# Nanobody mutants against an Actinosynnema ANTAR domain protein

Target, an ANTAR domain-containing protein from Actinosynnema: MSSDQQHPTTDEQALRQELAEAQATLRQLRSAMPTNRLIGVATGIIAERLRVTPERALDTLVRASQNDNRKLRDVAMDVVNEHRGLTTLDG

Starting nanobody (VHH), numbered sequentially along the chain: EVQLQASGGGLVQAGGSLRLSCAASRSVFDLFGSGWYRQAPGKQRELVASISTRGKTNYPDSVKGRFAISRDNAENTVYLQMNSLKPEDTAVYYCNTFLFSHIMFWGQGTQVTVSS

Here is the predicted structure of the unmutated complex.
Amino acid sequence: MSSDQQHPTTDEQALRQELAEAQATLRQLRSAMPTNRLIGVATGIIAERLRVTPERALDTLVRASQNDNRKLRDVAMDVVNEHRGLTTLDG
Amino acid sequence: EVQLQASGGGLVQAGGSLRLSCAASRSVFDLFGSGWYRQAPGKQRELVASISTRGKTNYPDSVKGRFAISRDNAENTVYLQMNSLKPEDTAVYYCNTFLFSHIMFWGQGTQVTVSS
């Protein structure tokens, strides 16, 4: 009697699954974040990368939102997700 | 502020090739897209190539198949390879960075002149 199926038991497969679960958890936490906090995080990322003031960075987000007809929260979410390199599962 | 430096322009014969470089003073091309525009005398500035943070490229029909944009994030540089150049490609070429469809910064232009 054997119920043993072909199972992926390699350490690489376990690490890939753990990474995928962590990435999904991070996306869920970011999605639950209050809008003003998310915008602040995105603003900080842009300010650091471009070496501009937080006010200038926020203006960048606002203009991108206006130019793309997208909600500011959604633009900010994309910046936060792309900055961390944890968005590979969306494509 | 981050600064962009475009270089690599010059005089080239029709049918020739030229490679433009756009160097950023900071690491930005992994988070922000980049594009190349050109402006000939008496004409409006027009897009000739763009590359998104994920590497998606876009070209107008006038240069498609002849121009290629690429990037090297380790060198903080975006390139425009221009092949099969024509006299109508003569223009000042500008690079930029953008967040989605919002252009944030422009580099200074570099002159490309294609002789017949």

No binding was measured, and all structures and outcomes below came from computational prediction.

## CDR1 and CDR2 near target E82

Mutant L31I was predicted to preserve affinity. In CDR1, isoleucine lay against target R49, E82 and H83, just as leucine had, and binder S27 gained a backbone hydrogen bond to target R49. The two similarly sized hydrophobic side chains appeared interchangeable here, and the starting design was kept.

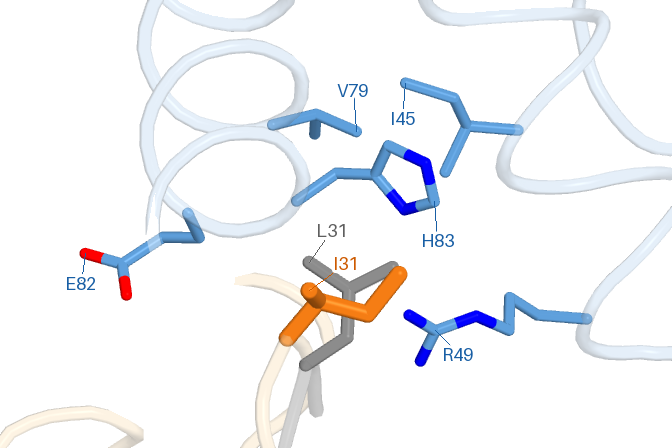
L31I near target I45, R49, V79, E82 and H83, with the old side chain in gray, the new one in orange and target residues in blue. Throughout, dashed lines are the polar contacts of just the one model drawn; a bond that most other predictions lack is treated as absent in the text.

The R54D+H102A swaps reduced predicted affinity. Binder R54, in CDR2, had formed a salt bridge with target E82. Binder H102, in CDR3, had rested against target T60, R63 and A64 and hydrogen-bonded to N67. The mutant could not be placed reliably, and either the charge reversal or the shortened side chain could have been responsible.

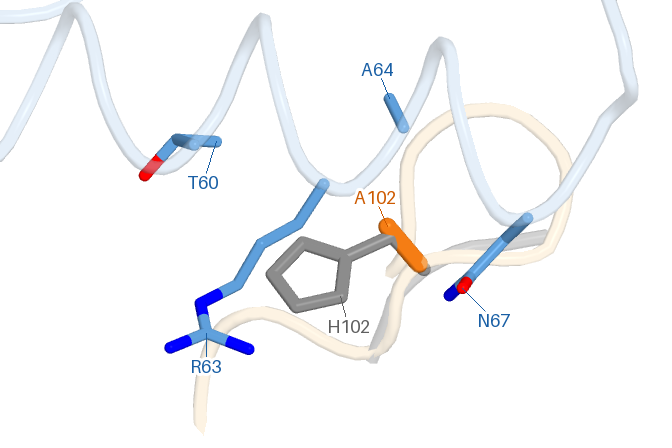
H102A, laid onto the earlier design's pose, with target T60, R63, A64 and N67.

R54D alone was modelled to bind about as readily as the starting design, which stayed in place. The aspartate made no steady target contact, while binder S101 gained a backbone hydrogen bond to target N67. The salt bridge to target E82 therefore seemed dispensable. This pointed to H102A, alone or in combination, as the problem in the previous mutant, perhaps because alanine covers little of the target helix.

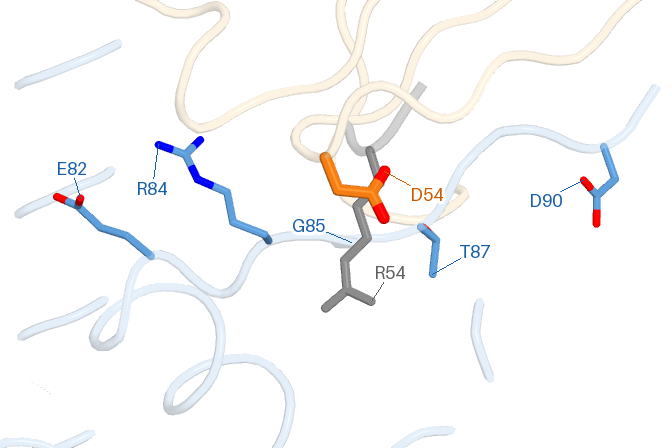
R54D with target E82, R84, G85, T87 and D90.

## CDR3 and CDR1 on the target helices

According to the prediction, M104Y bound worse than the starting design. The CDR3 methionine had lain against target L50 and T60, and with tyrosine no dependable binding pose emerged. A rigid ring may not fit where a slim, flexible chain did.

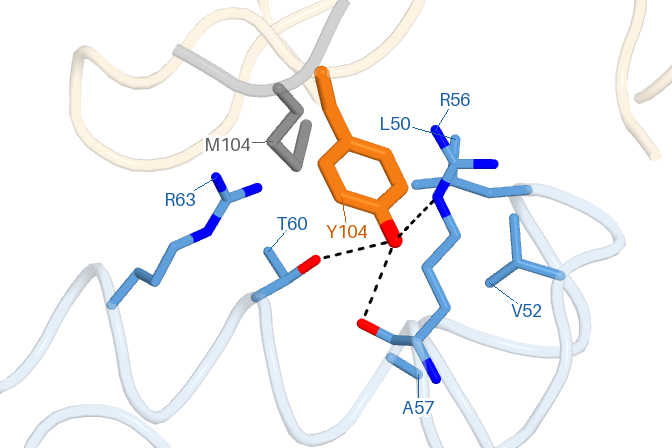
M104Y with target L50, V52, R56, A57, T60 and R63.

For L31M+F100H, computed binding improved over the starting design. Binder M31 kept target R49 and H83, left E82 and reached the hydrophobic I45 and V79. In CDR3, F100 had lain against target V75 and D78, whereas H100 touched A64, D68 and D78 and hydrogen-bonded to D68, R70 and D78. Binder S27 and S101 also gained backbone hydrogen bonds to target R49 and N67, respectively.

Histidine can both donate and accept hydrogen bonds, which plausibly suited this charged patch, although the mutant did not separate the two swaps. Both were carried forward in the best design so far.

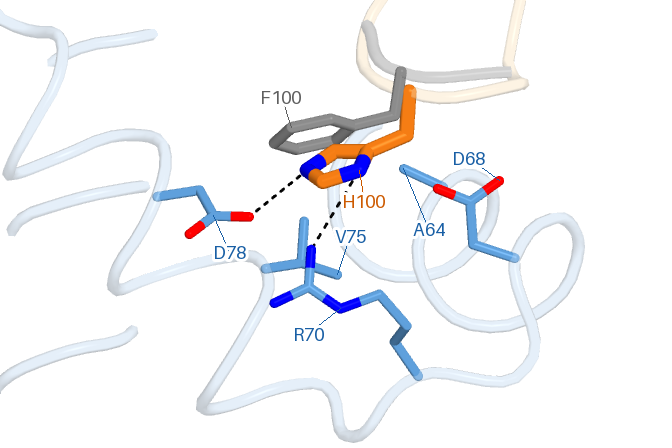
F100H with target A64, D68, R70, V75 and D78.

Mutant M31E+T53L was predicted to lower affinity sharply, and its position on the target was uncertain. Glutamate put a charge where binder M31 had touched target I45 and V79, close to the acidic E82. In CDR2, leucine removed the hydroxyl group of T53, which had hydrogen-bonded to target E82. Either change could have been costly.

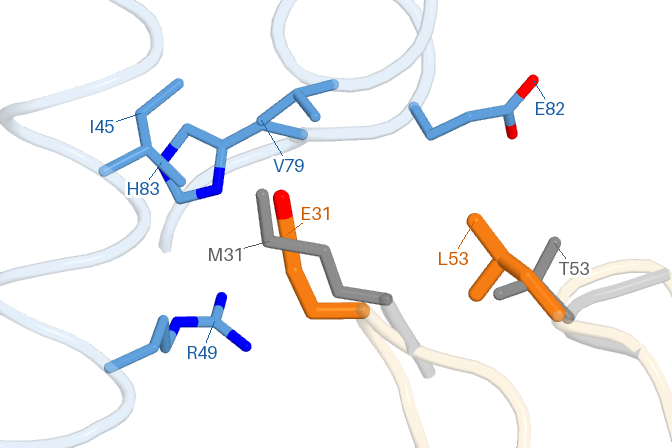
M31E+T53L with target I45, R49, V79, E82 and H83.

The H100F+H102F swaps reduced predicted affinity. Binder F100 lay against target V75, D78 and V79 without the histidine's hydrogen bonds, and F102 shifted from target T60, R63 and A64 to R63, A64 and N67. Elsewhere, binder E1 reached target V52, and binder F32 lost target I46. The result fitted a preference for a polar ring at position 100, but the larger ring at 102 may also have contributed.

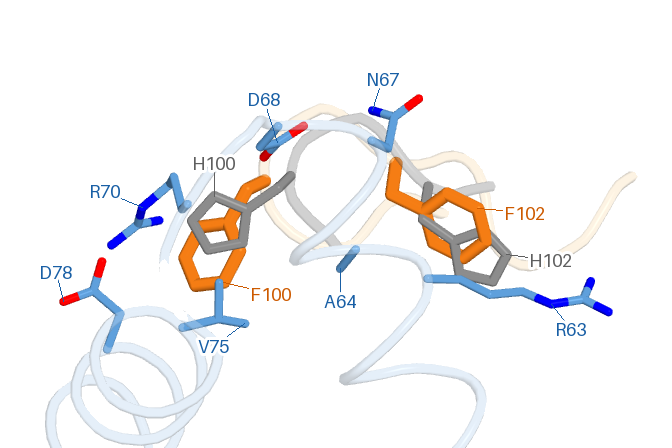
H100F+H102F with target R63, A64, N67, D68, R70, V75 and D78.

## The hydrophobic surface around target I46, L50 and V79

F32L was modelled to bind far less readily than the best design so far. The CDR1 phenylalanine had spanned target I46 and L50, but leucine reached only L50, and binder M31 picked up I46. Binder V2, in the framework, lost its backbone hydrogen bond to target L50, and binder R26 lost both its salt bridge and its hydrogen bond to target E48. In this background, the smaller side chain seemed to unsettle the neighbouring contacts.

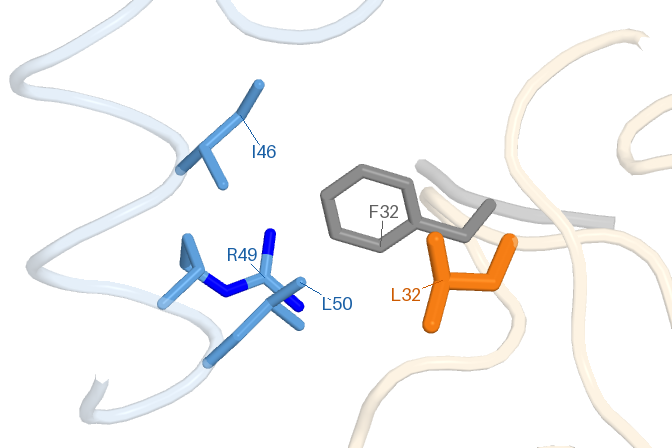
F32L with target I46, R49 and L50.

According to the prediction, L99D bound far worse than the best design so far. This CDR3 leucine had sat against target T60, A64 and V79, and the aspartate mutant had no trustworthy pose. Burying a carboxylate on such a nonpolar surface would probably strip away its water without offering a partner charge.

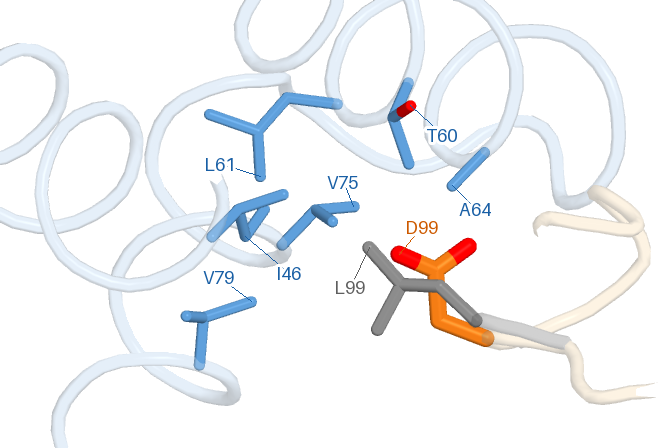
L99D, laid onto the earlier design's pose, with target I46, T60, L61, A64, V75 and V79.

For M31Y, computed binding weakened relative to the best design so far. Tyrosine kept target I45 and R49 but lost V79 and H83, while binder F32 gained contact with target R49. The ring was probably too bulky or rigid to reach both target helices as methionine had.

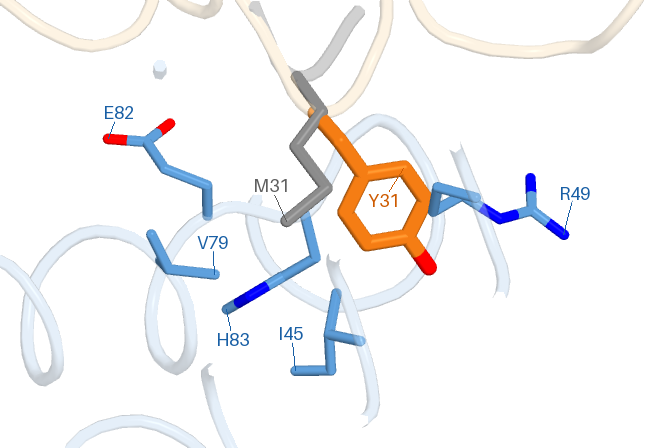
M31Y with target I45, R49, V79, E82 and H83.

Mutant M31I was predicted to enhance affinity and became the best design so far. Isoleucine gave up target I45 and V79 and lay against R49, E82 and H83, while binder L99 gained target V75. The contacts did not clearly explain the gain, though a compact, branched side chain has less freedom to lose on binding than methionine.

This design differed from the earlier L31I mutant only by F100H. Since L31I had merely matched the start, the comparison suggested a real contribution from binder H100 to the predicted improvement.

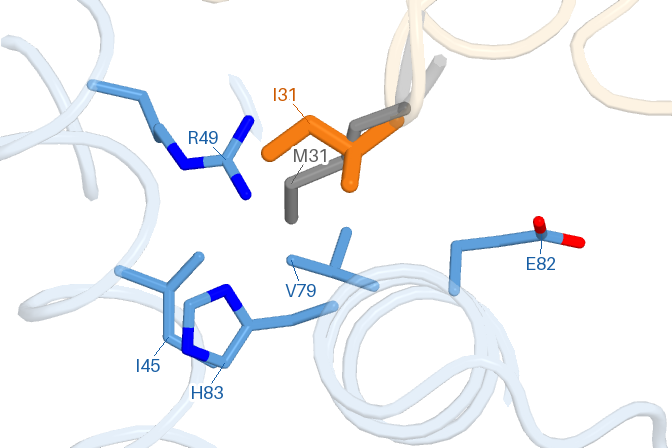
M31I with target I45, R49, V79, E82 and H83.

The R26Y+L99I swaps greatly reduced predicted affinity and left the pose unresolved. In CDR1, R26 had made a salt bridge with target E48, hydrogen-bonded to the backbone of E48 and R49, and touched R51 despite their like charges. Binder L99 had contacted target T60, A64, V75 and V79. Tyrosine cannot form that salt bridge, and isoleucine branches closer to the backbone than leucine, but their effects could not be told apart.

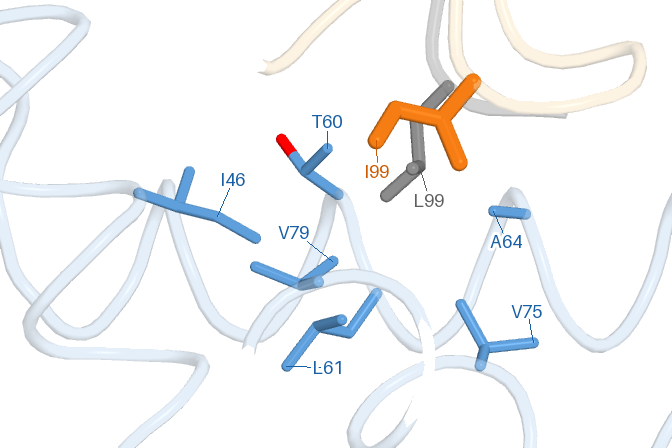
L99I, laid onto the earlier design's pose, with target I46, T60, L61, A64, V75 and V79.

F32L+H102V was modelled to bind more readily than the best design so far, and both swaps were carried forward. Binder V102 kept the histidine's contacts with target T60, R63 and A64. As before, L32 touched only target L50, and binder V2 and R26 lost the same polar bonds. This time, however, binder L99 took up target I46, binder V28 reached L50, and binder T53 settled against E82.

Those new contacts may have compensated for the missing ring. F32L had been very costly alongside M31 and H102, so its effect may depend on its neighbours. H102V was not tried alone and could not be given sole credit.

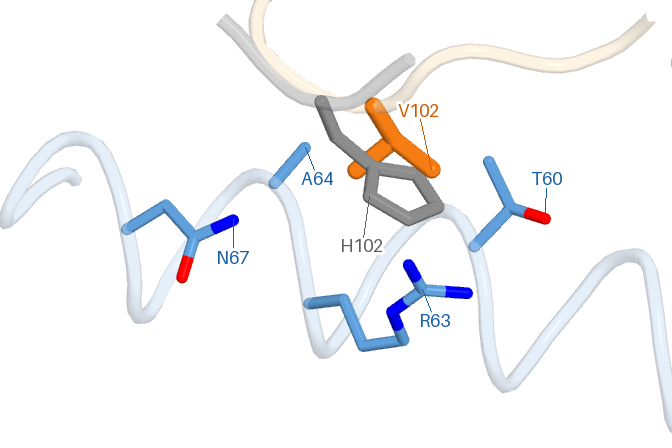
H102V with target T60, R63, A64 and N67.

## Contacts near the target's R51 loop and D68

According to the prediction, F105I bound worse than the best design so far. The CDR3 phenylalanine had covered target L50 and V52, whereas isoleucine only grazed R56. Binder L99 also lost target I46, and binder H100 lost D78. Binder V2 and R26 regained their bonds to target L50 and E48, but this apparently did not make up for the lost hydrophobic contact.

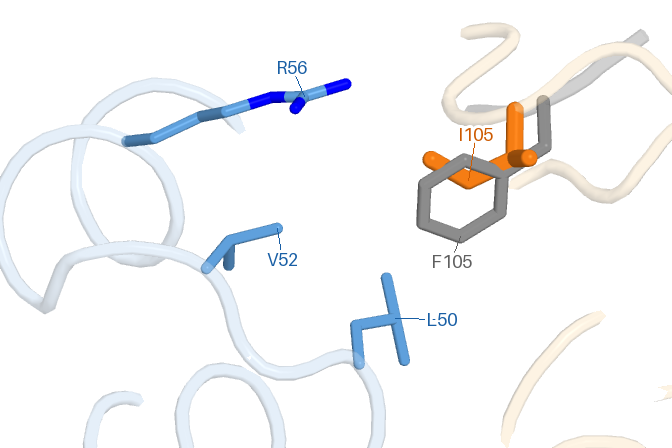
F105I with target L50, V52 and R56.

For R26A+S101Y, computed binding weakened greatly relative to the best design so far. Binder R26 had hydrogen-bonded to the backbone of target R49 and leaned against R51, and alanine hardly reached either. In CDR3, S101 had hydrogen-bonded to target D68, while tyrosine only brushed N67 and D68. Binder T53 lost its close packing against target E82, and binder V102 lost T60. Each swap removed a hydrogen bond, so both were plausible causes.

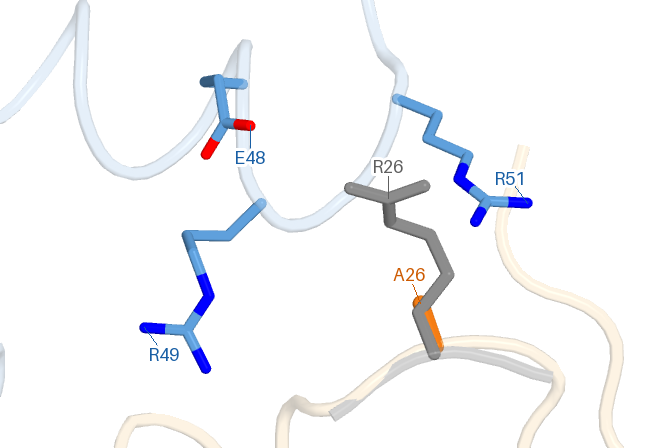
R26A with target E48, R49 and R51.

Mutant L99R+S101T was predicted to lower affinity sharply, and no convincing complex was obtained. Arginine brought a long, charged side chain to where binder L99 had met target I46, T60 and V79. Threonine retained a hydroxyl group like the one binder S101 had offered to target D68, but added a methyl group. Given L99D, the charge at 99 was the likelier cause, though neither swap was isolated.

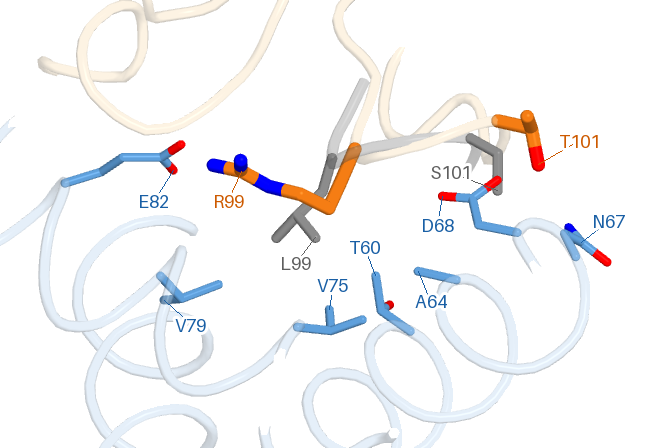
L99R+S101T, laid onto the earlier design's pose, with target T60, A64, N67, D68, V75, V79 and E82.

## The interface as a whole

The best design overall carried L31I+F32L+F100H+H102V. It was predicted to bind far better than the starting nanobody, with a confidently modelled interface.

Its sequence: EVQLQASGGGLVQAGGSLRLSCAASRSVFDILGSGWYRQAPGKQRELVASISTRGKTNYPDSVKGRFAISRDNAENTVYLQMNSLKPEDTAVYYCNTFLHSVIMFWGQGTQVTVSS

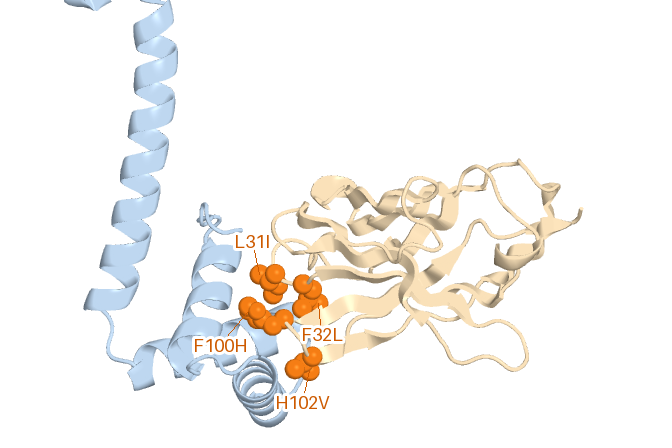
The whole final complex, with the target in pale blue, the binder in pale orange and side chains that differ from the start as orange spheres.

The predictions favored hydrophobic cover of the target's nonpolar surface: binder L99 against target I46, T60 and V79, an aromatic F105 over L50 and V52, and a flexible M104 beside T60. Binder position 31 did best with a compact aliphatic side chain against target R49, E82 and H83. Valine suited position 102 against target T60, R63 and A64, while leucine at 32 was favored only in the company of I31 and V102.

Among polar residues, the predictions favored histidine at binder position 100, near target D78, although in the final model it rested against A64, V75 and D78 without its earlier hydrogen bonds. They also supported keeping the hydrogen bonds from binder R26 to the target R49 backbone, T53 to target E82 and S101 to target D68, though these residues were only changed in paired swaps. The salt bridge from binder R54 appeared optional.

The clearest things to avoid were aspartate at binder position 99, tyrosine at 31 or 104, and isoleucine in place of the ring at 105. Paired swaps also argued, less firmly, against arginine at 99, glutamate at 31 and alanine at 102.